Scientist: One aspartate on the target, a DUF6908 domain-containing protein from Halobacteria, meets two helices of the starting minibinder at once.

The target sequence is: MKLEAVQQILEEEGTSIEEMEVNESYSYDGGEAFNDLSIEKVYDNVLSVEQHYTQRMDRMSDPEVRFDVSDPDNWMPIEYRQDPGLYRRDEEDGLEMDDFLKTWDKNLQNQFPAEEVTGGDER

The starting binder is: SKEEEKLKEKALIAVVWAKRVAFEEGISEEEAIEAMKKNPEEYEKGYPTFKANIEAGIITYEEVIELAKEALQ

In silico complex, binder last:
Amino acid sequence: MKLEAVQQILEEEGTSIEEMEVNESYSYDGGEAFNDLSIEKVYDNVLSVEQHYTQRMDRMSDPEVRFDVSDPDNWMPIEYRQDPGLYRRDEEDGLEMDDFLKTWDKNLQNQFPAEEVTGGDER
Amino acid sequence: SKEEEKLKEKALIAVVWAKRVAFEEGISEEEAIEAMKKNPEEYEKGYPTFKANIEAGIITYEEVIELAKEALQ
């Protein structure tokens, strides 16, 4: 399981999970219709994929999923956040979220088609 | 138990969804739940992350309404 939307975006940016440095990130404006998207390598083998919005000047996750990407063909979801109070974590066995992630991936491909959104500011 | 943990998770999803609707509409949480009950298609379509939980079979929309009411009263 992996987010094809995200993999396609990184490919269009000319990079990959393995090539990203820690703290390297890509951000995409969702416009008025969609939450913004952020993709960040937060640790050597951990990728954060987050959609977010602003509520009363706070950045709100909707959602954030962090993946163990040690296997680039099988991303293991280890953290899930949906602000303001939903949080789940399982770094050892991973979260059981495959059906949710398939739906989210389809949504992300529709909202952020890689060939339309690439050129996001990495730096 | 496993069943109690699943129910708590469903209730959190429901509460967070109702709070998000209340924020976006500028209404109370009780009013948000009532609006969600009256207009299910609108509040699913406009909230695709929460709708993904419906599509994944994690929770039903009826459960969202009932659990949000119970948790927020």

How do they fit together?

Colleague: Every structure and binding effect here is a prediction, with no binder made or assayed. That aspartate, target D62, forms a salt bridge with binder R20 on helix 1, and its backbone hydrogen-bonds to binder T49 on helix 4. Helix 1 also covers target Y53, Q55, P84, L86 and R88, while helix 4 lies against target P63, Q82, D99, F100 and T103.

Scientist: What does the first trial, F23E on binder helix 1, do?

Colleague: Predicted affinity rises. The phenylalanine rests against target Y53 and Q55. Glutamate gives up Y53, keeps Q55 and gains a salt bridge with target R56, while binder V16 picks up target G85. Pairing with that loop arginine is probably worth more than the aromatic contact. This becomes the best design so far.

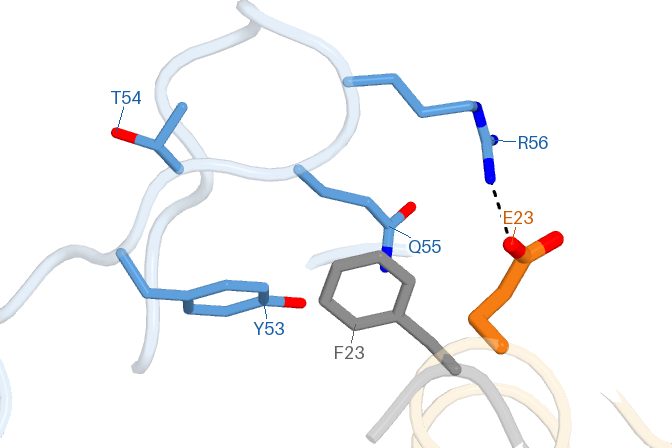
F23E is shown with the old side chain in gray, the new one in orange, and target Y53, Q55 and R56 in blue. In every panel, a dashed line is a polar contact in that particular model; the description keeps to bonds found in a majority of the models.

Scientist: What about adding R20K/A56G, on helices 1 and 4?

Colleague: The pair is strongly disfavored by the calculation. Beforehand, binder R20 lies against target Y53 while pairing with D62, and binder A56 touches target D99. The variant cannot be placed reliably, so its contacts are unknown. Lysine keeps the charge but lacks arginine's flat hydrogen-bonding group, and glycine tends to loosen helices. Either could matter.

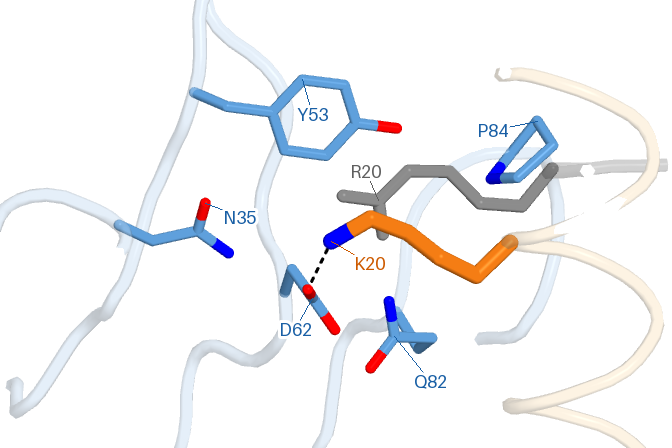
R20K is shown near target Y53, D62 and Q82.

Scientist: And R20W/E55Q, on the same two helices?

Colleague: Predicted affinity falls steeply, and no dependable bound arrangement emerges. Tryptophan cannot replace the salt bridge to target D62, and glutamine removes the charge from binder E55, which leans on target T103. I suspect the lost arginine, but this trial cannot separate the edits.

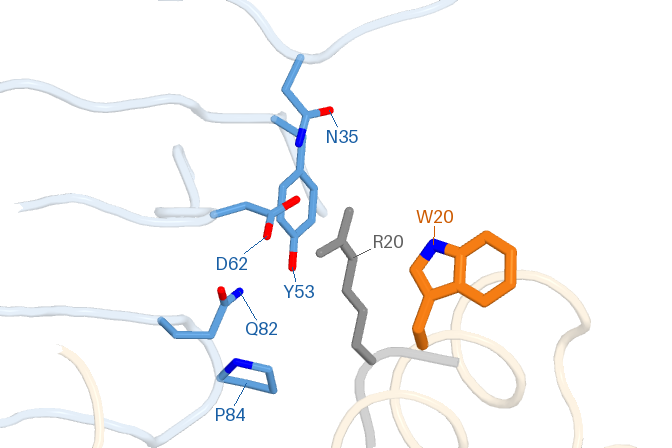
R20W is overlaid on the earlier design's pose near target Y53, D62 and P84.

Scientist: How does A56S fare alone?

Colleague: It is computed to be unfavorable. Serine keeps alanine's contact with target D99 and adds target F100, so the contacts don't explain the loss. Its weaker preference for helices may contribute. The best design so far still carries only F23E.

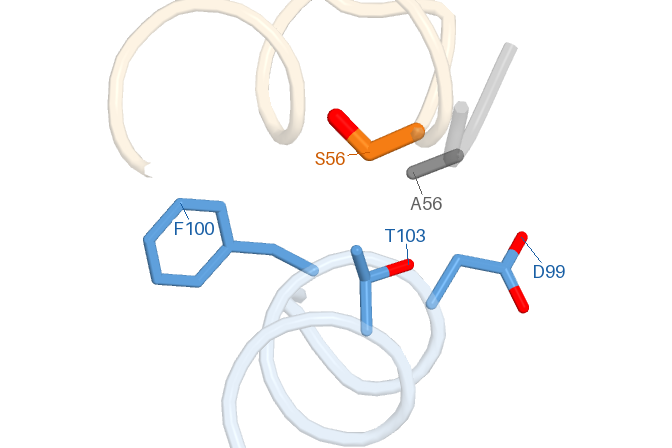
A56S appears beside target D99, F100 and T103.

Scientist: What happens with N53D/E55D on helix 4?

Colleague: There is a large fall in predicted affinity. Binder N53 and E55 originally meet target F100 and T103, respectively, but the variant's placement is uncertain. A new negative charge may be poorly tolerated against the nonpolar ring of F100, and two aspartates could also weaken the helix.

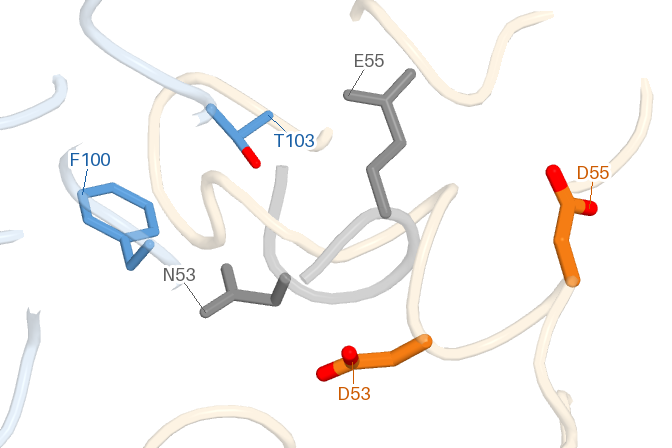
N53D/E55D is overlaid on the earlier design's pose beside target F100 and T103.

Scientist: And E9A/F50W, on helices 1 and 4?

Colleague: That is computed to be highly unfavorable. Binder E9, salt-bridged to target R88 in the starting design, only grazes it in the best design so far, and binder F50 sits against target Q82. There is no trustworthy model of the new complex. Tryptophan may be too bulky there, though the alanine could share the blame.

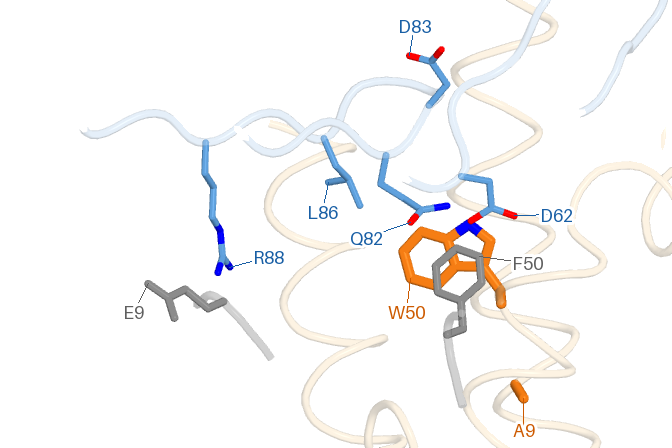
E9A/F50W is shown with target D62, Q82, L86 and R88.

Scientist: What does E9H/A56S give?

Colleague: It is favored by the calculation. Where glutamate hardly reaches target R88, histidine hydrogen-bonds to it and lies against both it and target L86. Binder S56 touches target D99 as alanine does, and binder V16 loses target G85. Since A56S alone is unfavorable, the gain points to E9H, whose ring plausibly suits a surface formed by leucine and arginine. The best design so far is now E9H/F23E/A56S.

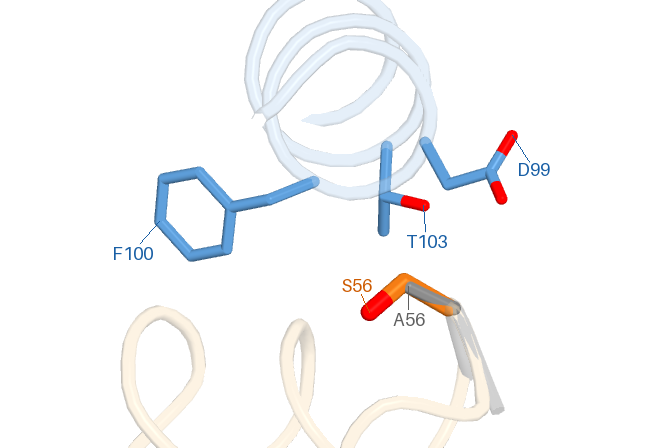
A56S is drawn with target D99, F100 and T103.

Scientist: From there, what about I13Q/S56D, on helices 1 and 4?

Colleague: Predicted affinity falls sharply, with no clear bound position. Glutamine puts a polar group where binder I13 brushes target L86. Aspartate puts a negative charge where binder S56 meets target D99, which could repel it. Both are plausible costs.

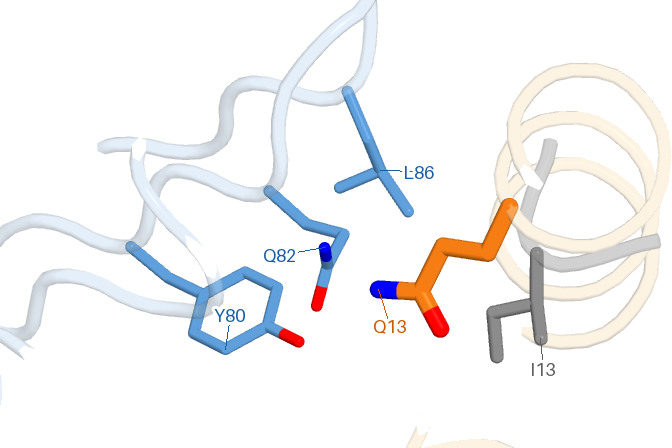
I13Q is overlaid on the earlier design's pose near target Y80, Q82 and L86.

Scientist: How does I13L/T49G compare?

Colleague: It is heavily disfavored by the calculation, and the new contacts cannot be assigned. Leucine keeps position 13 nonpolar near target L86. Glycine, however, deletes a side chain that nestles against target D62 and P63, at the position that hydrogen-bonds to the D62 backbone. That looks costly, though T49G is never tried alone.

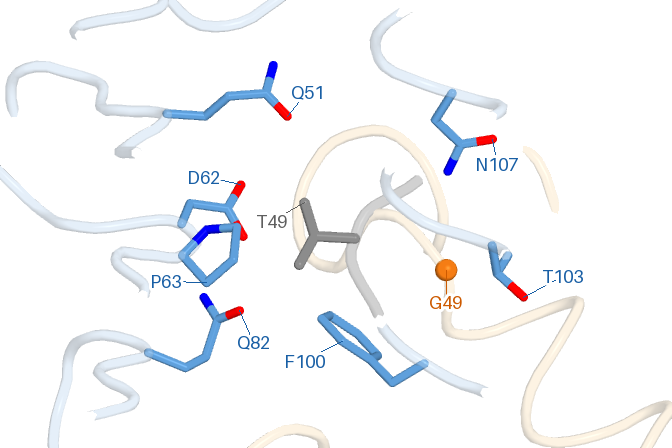
T49G is overlaid on the earlier design's pose near target Q51, D62 and P63.

Scientist: And L12P/K19R, both on helix 1?

Colleague: The combination is computed to be very unfavorable. Binder L12 contacts target L86 and binder K19 contacts target P84, whereas the variant has no reliable fit. Proline lacks the backbone hydrogen a helix needs and may distort this one. The arginine's own effect is unknown.

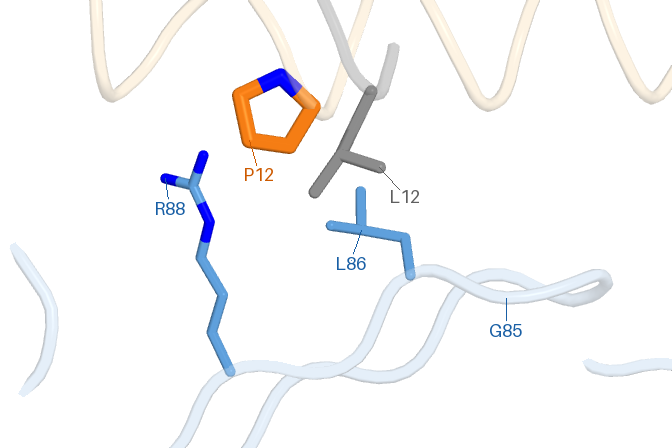
L12P appears next to target G85, L86 and R88.

Scientist: What comes of I13V/E23Y?

Colleague: Predicted affinity falls a long way. Valine contacts target L86, which isoleucine only skims. Tyrosine keeps target Q55 but trades the salt bridge with target R56 for a hydrogen bond to its backbone. Elsewhere, binder E5 gains a salt bridge with target R88, and binder T49 loses its hydrogen bond to target D62. As with phenylalanine, an aromatic at 23 seems inferior to glutamate, but the valine may contribute too.

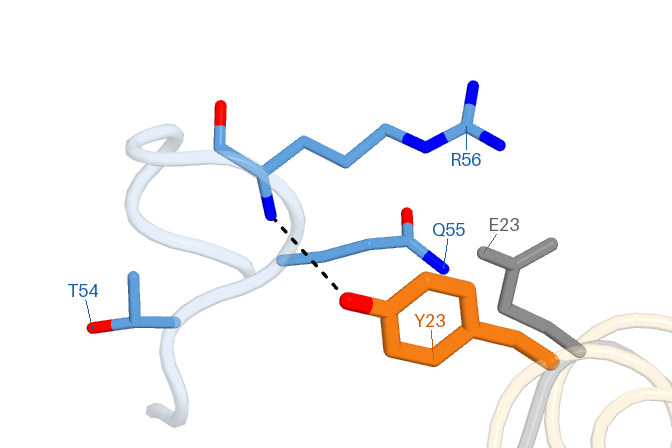
E23Y is shown beside target T54, Q55 and R56.

Scientist: What about E23D/P48A, on helices 1 and 4?

Colleague: This pair is strongly disfavored by the calculation, leaving the complex unresolved. Aspartate keeps the charge but is one carbon shorter, so it may not reach target R56. Binder P48 has only a glancing contact with target N107 and Q111, though replacing a proline could alter the local backbone.

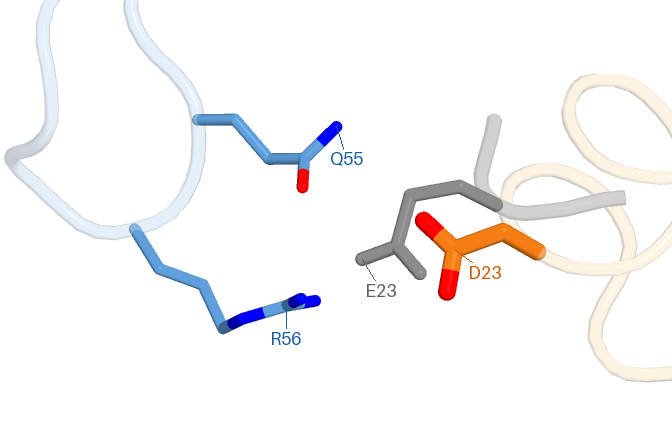
E23D is overlaid on the earlier design's pose beside target Q55 and R56.

Scientist: And A52S/N53Q on helix 4?

Colleague: Predicted affinity falls greatly. Binder A52 sits against target F100 and T103, and binder N53 also meets F100. With no credible placement for the variant, I can only guess that this patch has little tolerance for an added hydroxyl or a longer amide.

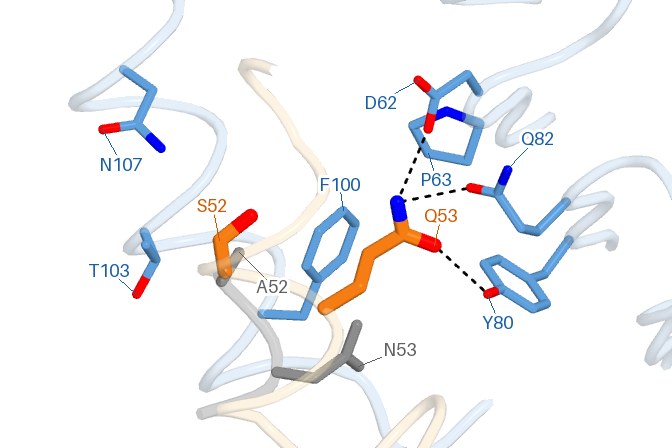
A52S/N53Q is drawn with target P63, Y80, F100 and T103.

Scientist: What does I13L do by itself?

Colleague: It is computed to be unfavorable. Leucine turns a marginal contact with target L86 into a fuller one, binder K2 reaches target E96, and binder K6 forms a salt bridge with that glutamate. These added contacts don't account for the result. The best design so far remains E9H/F23E/A56S.

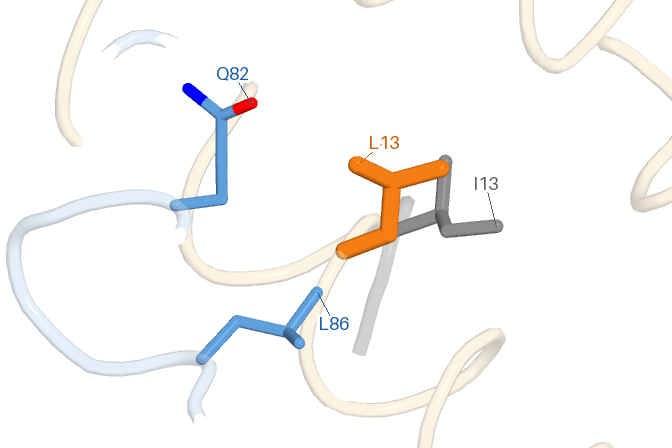
I13L is shown near target Q82 and L86.

Scientist: How about H9K/R20M on helix 1?

Colleague: The edits are sharply disfavored by the calculation, and the binder's position becomes uncertain. Lysine removes the ring that meets target L86 and R88. Methionine might still lie against target Y53 but cannot form a salt bridge with target D62. Either loss could be responsible.

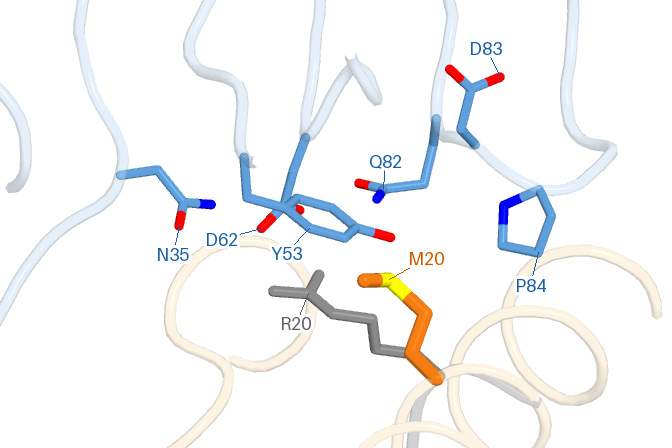
R20M is overlaid on the earlier design's pose near target Y53, D62 and Q82.

Scientist: And I13L/V16A, a turn apart on helix 1?

Colleague: Predicted affinity rises. Leucine again engages target L86 more fully than isoleucine, and alanine retains valine's contact with target P84. Because I13L alone is unfavorable, V16A makes the difference in this background, though the contacts don't show why. A smaller side chain may let the helix settle against the target loop, and alanine also favors helices more than valine does. Both edits are kept.

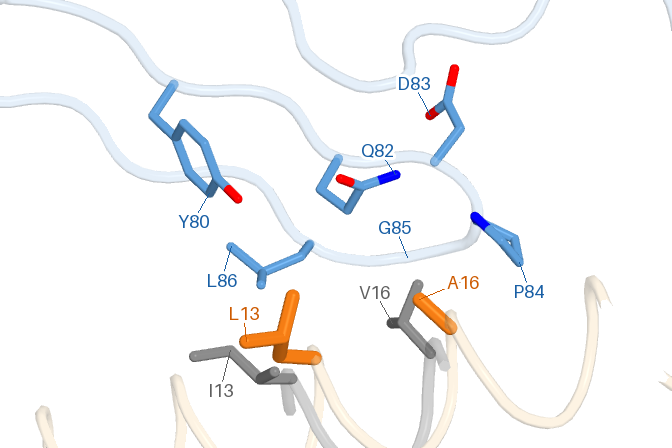
I13L/V16A appears with target Q82, P84, G85 and L86.

Scientist: Which design comes out best overall?

Colleague: The one carrying E9H/I13L/V16A/F23E/A56S. Its predicted affinity is far above the starting design's, and its interface is modelled with confidence.

Its sequence is: SKEEEKLKHKALLAVAWAKRVAEEEGISEEEAIEAMKKNPEEYEKGYPTFKANIESGIITYEEVIELAKEALQ

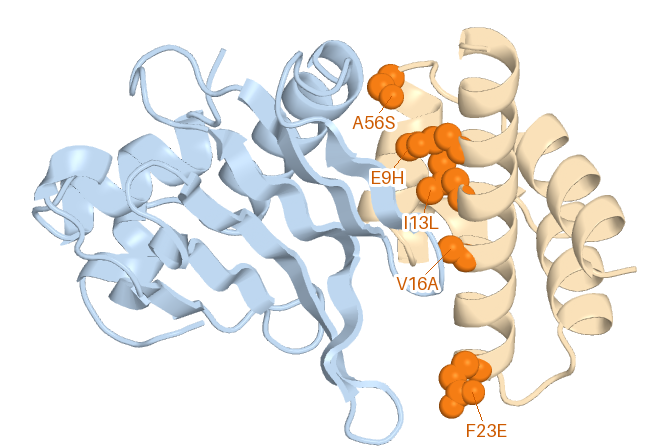
The whole final complex shows the target in pale blue, the binder in pale orange, and the side chains changed by E9H/I13L/V16A/F23E/A56S as orange spheres.

Scientist: So what does this target want from a binder?

Colleague: On helix 1, the predictions favor nonpolar contacts followed by matched charges. Binder H9 lies against target Y80, L86 and R88, although its hydrogen bond is absent from the final model. Binder L12 and L13 cover target L86, with L13 favored only alongside the small A16, which joins binder K19 at target P84. Then binder R20 pairs with target D62, and binder E23 with target R56.

On helix 4, they favor keeping binder T49 for its hydrogen bond to the target D62 backbone, the aromatic F50 at target Q82, and the neutral N53 at target F100, which binder I58 also touches from a loop. Binder S56 meets target D99 but shows no benefit of its own.

The predictions argue against replacing binder R20, putting an aromatic or a shorter acid at 23, enlarging 50, placing aspartate at 53 or 56, and introducing glycine or proline into the contact helices. Those warnings come mostly from paired edits, so each remains an inference.